Mutating a nanobody against a BrnT family toxin

The target is a BrnT family toxin from Pseudomonadota: MAERGLDFSRTGELFAGRHFTAQDDRQEYAEDRFITVGVLDARLVVVVWTPRGEVRRIISMRKANDREKSFYAQYLD

The starting nanobody, numbered sequentially along its chain: QVQLQESGGGLVQAGGSLRLSCAASGNIFNIIAMGWYRQAPGKERELVAGIISDGRPIYADSVKGRFTISRDNAKNTVYLQMNSLKPEDTAVYYCAVLKLTFSSDDVFTEYWGQGTQVTVSS

This is the structural model for those sequences.
Amino acid sequence: MAERGLDFSRTGELFAGRHFTAQDDRQEYAEDRFITVGVLDARLVVVVWTPRGEVRRIISMRKANDREKSFYAQYLD
Amino acid sequence: QVQLQESGGGLVQAGGSLRLSCAASGNIFNIIAMGWYRQAPGKERELVAGIISDGRPIYADSVKGRFTISRDNAKNTVYLQMNSLKPEDTAVYYCAVLKLTFSSDDVFTEYWGQGTQVTVSS
């Protein structure tokens, strides 16, 4: 599913490159959810996903906003 | 939601050394970076050193080669070894933590300690 000019089928490139992942700690009653920040098509993106066996099911994906890009560039790049 | 406890500041002569510690507690899940900023009187707060969850350190140019940052993951504690201290290193040093949080518009949240004074006399 493409969303906001982003191609979900290419998320493998995001996970193969430099990225940062955290687990959603609000979800004690639901399936595990993860949020990953990384680069796709030279753009910083934010991806929410859940594991399904050996693959990731992408729940949503969006471009990072200007504040997130600034933080990433300063501290994480 | 994160509490930060700094220690190790104080008064030292130029050329001396100090070691700062910062322990994170509370909701420590999803911390992706820890480090220090400093603020001298009349100046803006500036990044001194940071360490990322993958272990990569970052240093301000003014401290490279003199300061070393390290982390004990089991204790969620970051250390700043400050060697060859100069009077211009005099400042309040603040521990900072960056968390990745779930949000539709902003996934980064910063937490700050209360600060510890470092004074380097000539």
């Amino acid at each position: 599913m493409a969303e906001r000019g982003l191609d979900f089928s290419r998320t493998g490139e995001l996970f193969a490159g430099r990225h940062f992942t955290a687990q959603d700690d609000r979800q004690e009653y639901a399936e595990d959810r993860f949020i990953t920040v990384g680069v796709l098509d030279a753009r910083l993106v934010v991806v929410v996903w859940t594991p399904r066996g050996e693959v990731r099911r992408i729940i949503s994906m969006r471009k990072a906003n200007d504040r997130e890009k600034s933080f990433y560039a300063q501290y994480l790049d | 939601q994160v509490q930060l406890q700094e220690s190790g500041g104080g008064l030292v002569q130029a050329g001396g050394s100090l070691r700062l510690s910062c322990a994170a507690s509370g909701n420590i899940f999803n911390i992706i970076a820890m480090g220090w900023y400093r603020q001298a009187p009349g100046k803006e707060r500036e990044l001194v050193a940071g360490i990322i969850s993958d272990g990569r350190p970052i240093y301000a140019d003014s401290v490279k080669g003199r300061f070393t940052i390290s982390r004990d993951n089991a204790k969620n504690t970051v250390y700043l070894q400050m060697n060859s201290l100069k009077p211009e290193d005099t400042a309040v040093y603040y521990c900072a933590v960056l968390k990745l949080t779930f949000s539709s518009d902003d996934v980064f949240t910063e937490y700050w300690g209360q600060g510890t004074q470092v004074t380097v006399s000539s």

All structures and changes in binding described here are computer predictions, not measurements.

1. Q: What does I58Q/F102G/E110Q do to the starting nanobody? A: It brings a predicted gain and becomes the current lead. Gln58 trades packing against target Tyr75 for hydrogen bonds to the backbone of Tyr75 and Asp77, and Gln110 also hydrogen bonds to that tyrosine. Gly102 gives up the phenylalanine's broad packing but bonds through its backbone to target Arg26. The new polar contacts may outweigh the lost packing.

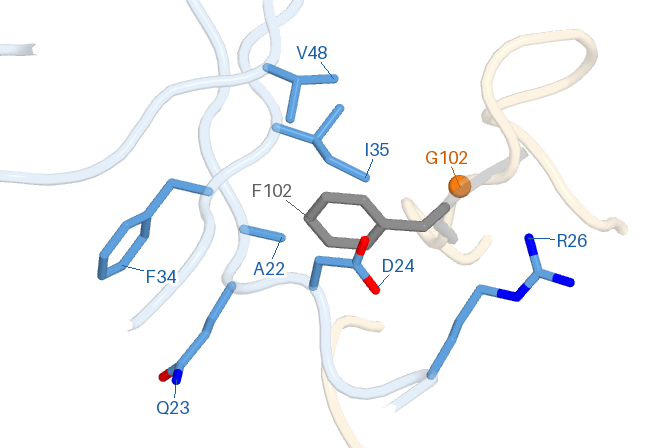
F102G near target Asp24, Arg26 and Ile35, with the old side chain gray, the new residue orange and the target blue. Here and below, any dashes link polar atoms that lie close in one sampled model; the text follows the consensus of the predictions, so the two can differ.

2. Q: How does R56G/G102K compare with the current lead? A: It is computed to be strongly unfavorable. Lys102 lies against target Arg26, Ile35 and Val48, but removing Arg56 sacrifices hydrogen bonds to the target backbone at Leu76 and Asp77. Placing lysine beside a positively charged arginine may add to the cost.

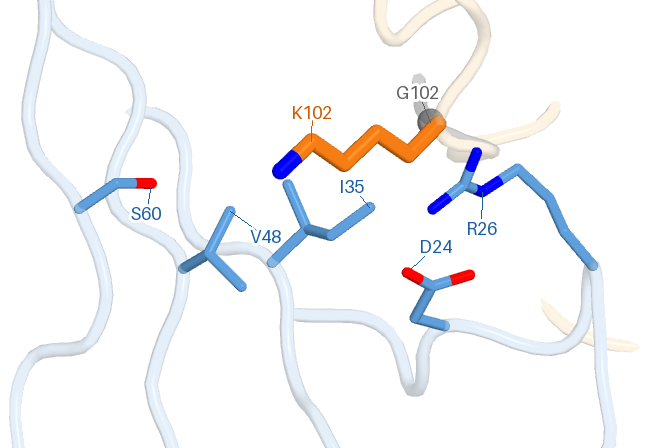
G102K beside target Arg26, Ile35 and Val48.

3. Q: What about I32E/Q58S/S104M? A: The result is a predicted loss. Met104 reaches target Val48, but Ser58 lacks the glutamine's hydrogen bonds. Glu32 meets target Phe20 where isoleucine met Leu76, putting a charge against an oily surface that probably suits it poorly.

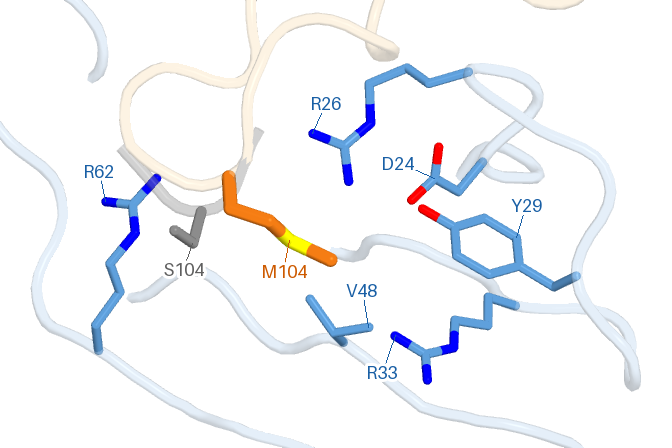
S104M near target Val48 and Arg62.

4. Q: How does G102L/S104L/D106R fare? A: It is predicted to be highly deleterious. Asp106 forms a salt bridge with target Arg67, whereas Arg106 sets like charges together, a plausible penalty. Leu104 also loses the backbone hydrogen bond to target Arg62, although Leu102 adds packing against target Asp24 and Ile35.

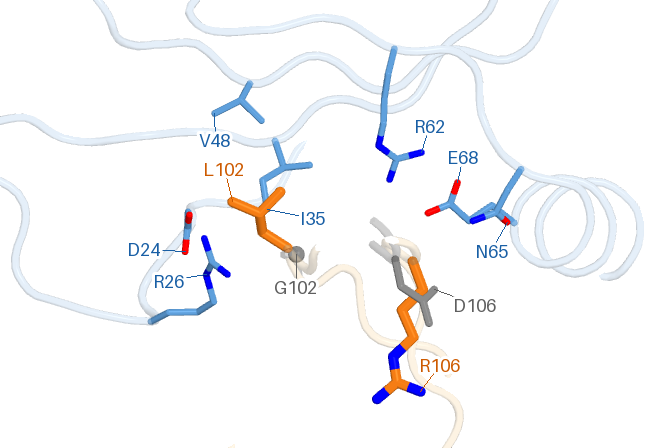
G102L/D106R with target Asp24, Ile35, Arg62 and Glu68.

5. Q: What follows from L100N/V107M? A: A large predicted loss, with no reliable placement of the nanobody. In the current lead, Leu100 rests on target Thr21 and Ala22, and Val107 on target Ile35, Val46 and Glu68. A polar asparagine or a longer methionine could disturb that fit, but there are no dependable new contacts to check.

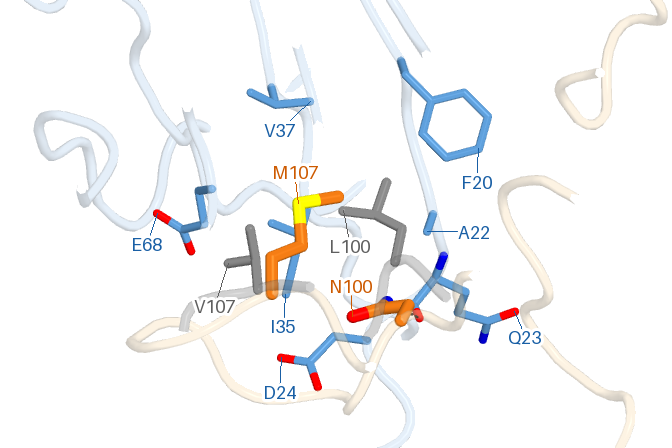
L100N/V107M with target Ala22, Ile35 and Glu68.

6. Q: What is the effect of S103Y/D105E/F108Q? A: This design is computed to be unfavorable, and it docks differently. Tyr103 hydrogen bonds to target Arg33, but neither Glu105 nor Gln108 finds a lasting partner. Losing the Phe108 ring from among target Val37, Glu68, Phe71 and Leu76 may contribute.

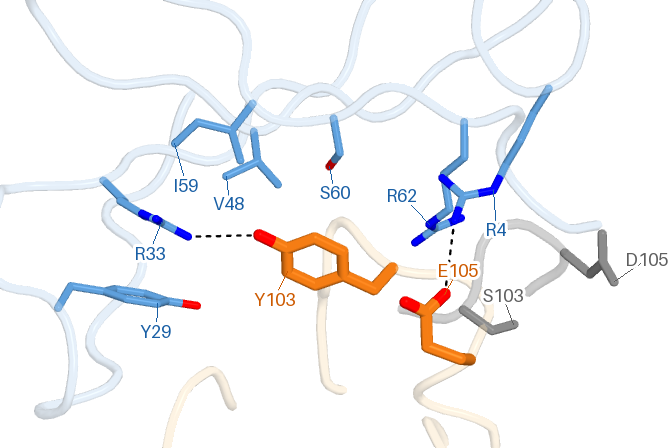
S103Y/D105E near target Arg33 and Arg62, with the old binder overlaid on the new pose.

7. Q: Where does I52S/S53D land? A: It is predicted to be beneficial and becomes the current lead. Ser52 gives up the isoleucine's contact with target Leu76, keeps Phe20 and hydrogen bonds to Arg18. Asp53 only grazes target Phe20, while binder Asp54 recovers a salt bridge to target Arg18 that the first design lost. A more polar, acidic loop seems to suit that arginine.

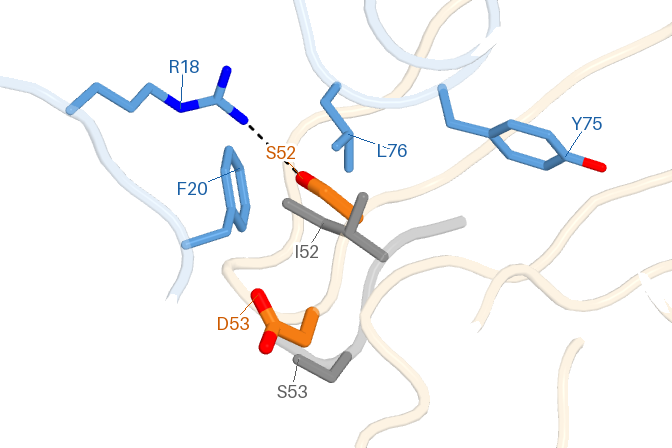
I52S/S53D beside target Arg18, Phe20 and Leu76.

8. Q: What happens with A96L/L100D? A: The pair is computed to be very unfavorable, and no trustworthy binding pose emerges. Ala96 hardly meets the target, but Leu100 covers target Phe20, Thr21, Ala22 and Val37. Burying a charge on this largely nonpolar patch would probably be costly, though the bulkier Leu96 could also matter.

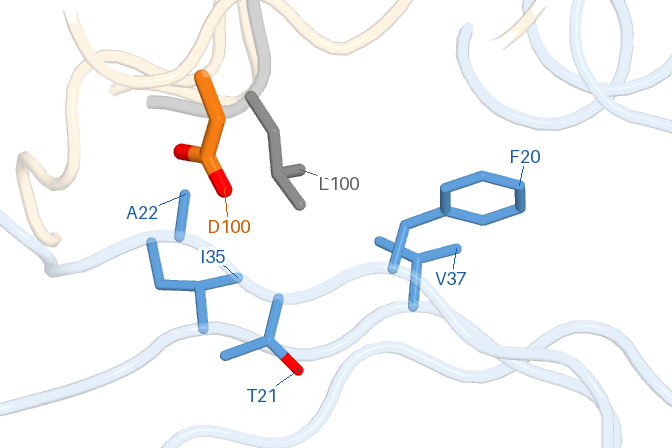
L100D near target Phe20, Ala22 and Val37, with the variant overlaid on the earlier design's pose.

9. Q: And Q58L/S104Q/D106W? A: A large loss is predicted. The nanobody shifts to another pose, with Trp106 spread over a target surface that includes Phe20, Ile35 and Phe71. That packing apparently cannot replace the former arrangement, including the Asp106 salt bridge to target Arg67 and the Gln58 hydrogen bond to target Asp77.

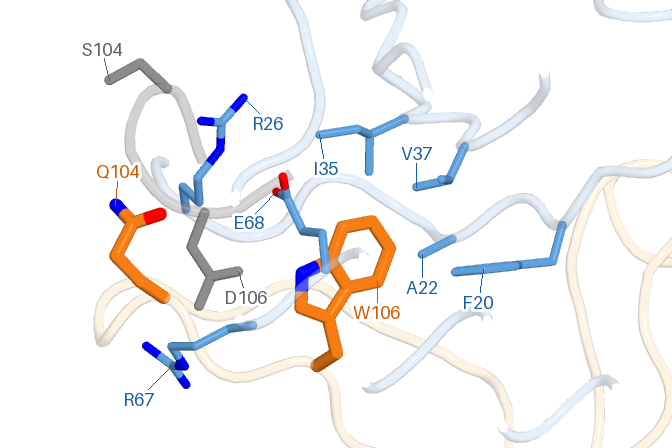
S104Q/D106W near target Phe20, Ile35 and Arg67, with the old binder overlaid on the new pose.

10. Q: What does N30E/G35Y/L98I change? A: It is predicted to be strongly deleterious. Tyr35 gains packing and a hydrogen bond with target Tyr75, and Ile98 adds target Leu76. Meanwhile, Glu30 loses the hydrogen bond to target Gln23, and binder Tyr37 and Leu47 lose their contacts with target Gln74. These mixed changes do not readily explain the size of the loss.

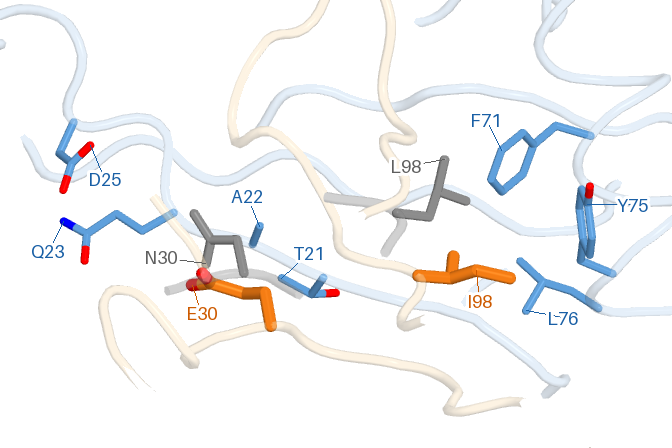
N30E/L98I with target Ala22, Gln23, Tyr75 and Leu76.

11. Q: How does D54S/T101Y/G102K do? A: It comes out as a predicted loss. Tyr101 and Lys102 both settle against target Arg26, but target Arg18 loses its salt bridge with binder Asp54 and its hydrogen bond with binder Ser52. That polar network may be worth more than the added packing.

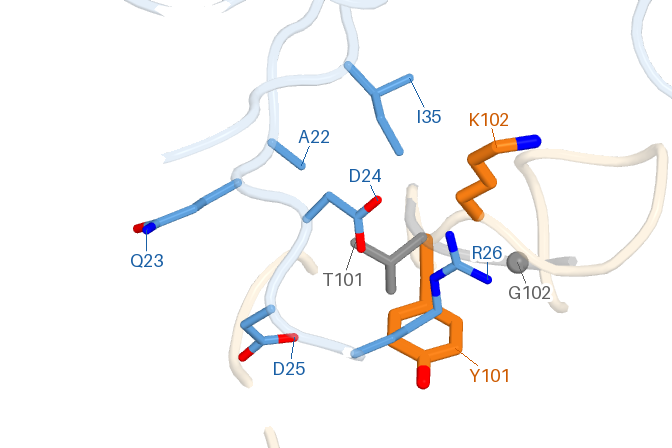
T101Y/G102K beside target Arg26 and Ile35.

12. Q: What comes of F29R/M34F/S103R? A: The combination is computed to be favorable and becomes the current lead. Arg29 and Phe34 only brush the target, and Arg103 replaces a backbone hydrogen bond to target Arg26 with packing, despite their like charges. The benefit may be indirect: binder Leu98 now reaches target Leu76, binder Phe108 meets target Tyr72, and binder Gln58 bonds to the backbone of target Tyr75.

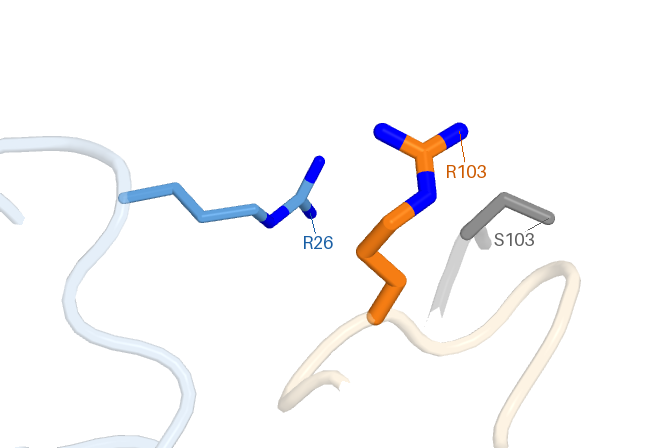
S103R beside target Arg26, with the old binder overlaid on the new pose.

13. Q: How does V97Y/D105H compare? A: It is predicted to be deleterious. Neither position has much contact with the target before or after, so the cause is unclear. Elsewhere, binder Leu98 slips off target Leu76, while binder Asn30 regains target Ala22.

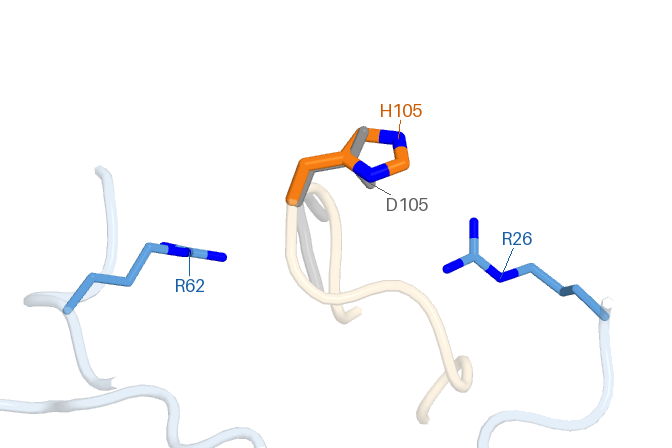
D105H with target Arg26 and Arg62.

14. Q: What does Q58L/G102D bring? A: A predicted loss. Asp102 forms a salt bridge with target Arg26, but Leu58 can only lean on target Tyr75, where glutamine bonds to the backbone. Binder Leu98 and Phe108 also lose contact with target Leu76 and Tyr72, respectively, which may help outweigh the new charge pair.

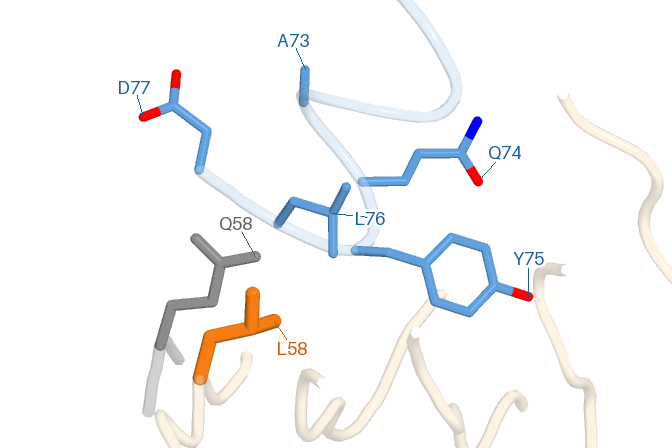
Q58L near target Tyr75 and Asp77.

15. Q: What is the outcome of A33S/L100V? A: It is computed to be highly unfavorable. Ser33 stays against target Tyr75, while the shorter Val100 keeps target Phe20 and Ala22 but misses Thr21. Binder Gln58 also loses its hydrogen bond. Leucine's reach may matter, although these modest changes only partly explain so large a drop.

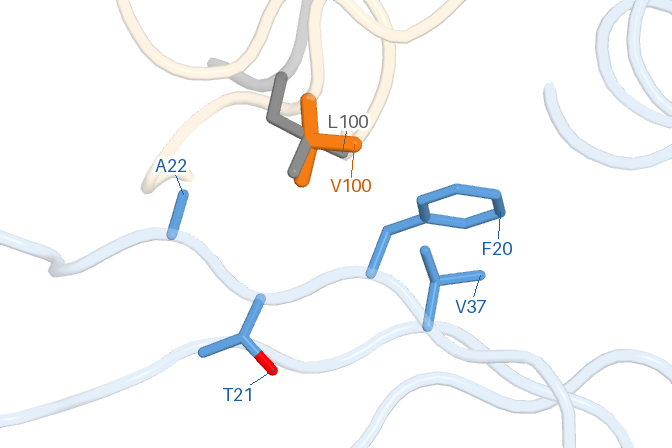
L100V beside target Phe20, Thr21 and Ala22.

16. Q: How does G102H/R103Y/S104I turn out? A: The prediction is a loss. His102 gains packing against target Asp24 and Arg26, but Tyr103 leaves that arginine and Ile104 loses the backbone hydrogen bond to target Arg62. Binder Phe108 also loses its links to target Arg67 and Tyr72, suggesting that the loop sits less well.

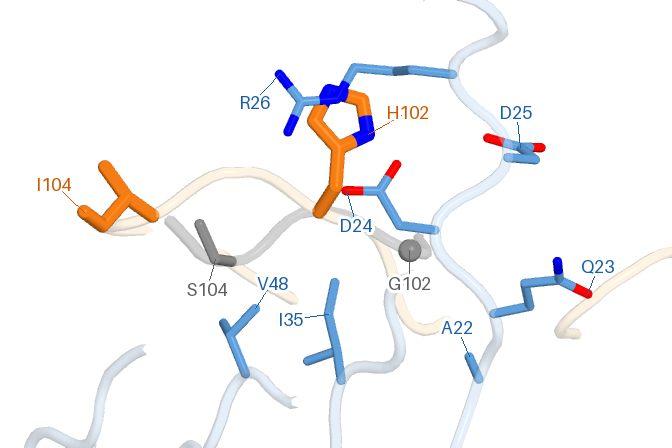
G102H/S104I near target Asp24, Arg26 and Val48.

The best design overall is design 12, which combines F29R/M34F/I52S/S53D/I58Q/F102G/S103R/E110Q. It shows a large predicted gain over the start, and its interface is modelled with confidence.

Its sequence: QVQLQESGGGLVQAGGSLRLSCAASGNIRNIIAFGWYRQAPGKERELVAGISDDGRPQYADSVKGRFTISRDNAKNTVYLQMNSLKPEDTAVYYCAVLKLTGRSDDVFTQYWGQGTQVTVSS

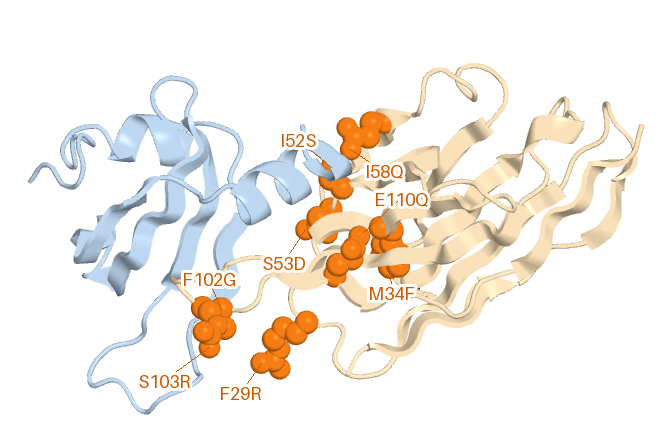
The whole final complex, with the target pale blue, the binder pale orange and side chains that differ from the start as orange spheres.

So what does this target want? Every design changes several residues together, so preferences at single positions are inferences. The predictions favor a hydrophobic center: binder Leu100 on target Phe20, Thr21 and Ala22, and binder Ile32, Leu98 and aromatic Phe108 gathered around target Leu76, with the latter two also against Phe71.

Around that center, they favor matched polar groups. Binder Ser52 and acidic Asp54 engage target Arg18, acidic Asp106 pairs with target Arg67, and binder Gln58 and Gln110 hydrogen bond to target Tyr75. In the binder's long CDR3 loop, small Gly102 and Ser104 appear to suit best, as every design that replaces either falls behind.

The predictions argue against polar or shorter side chains at binder position 100, polar replacements for Ile32 or Phe108, and giving up Gln58 or the acids at 54 and 106. Bulky side chains often add contacts, but they are not expected to help when the established packing and hydrogen bonds are lost in exchange.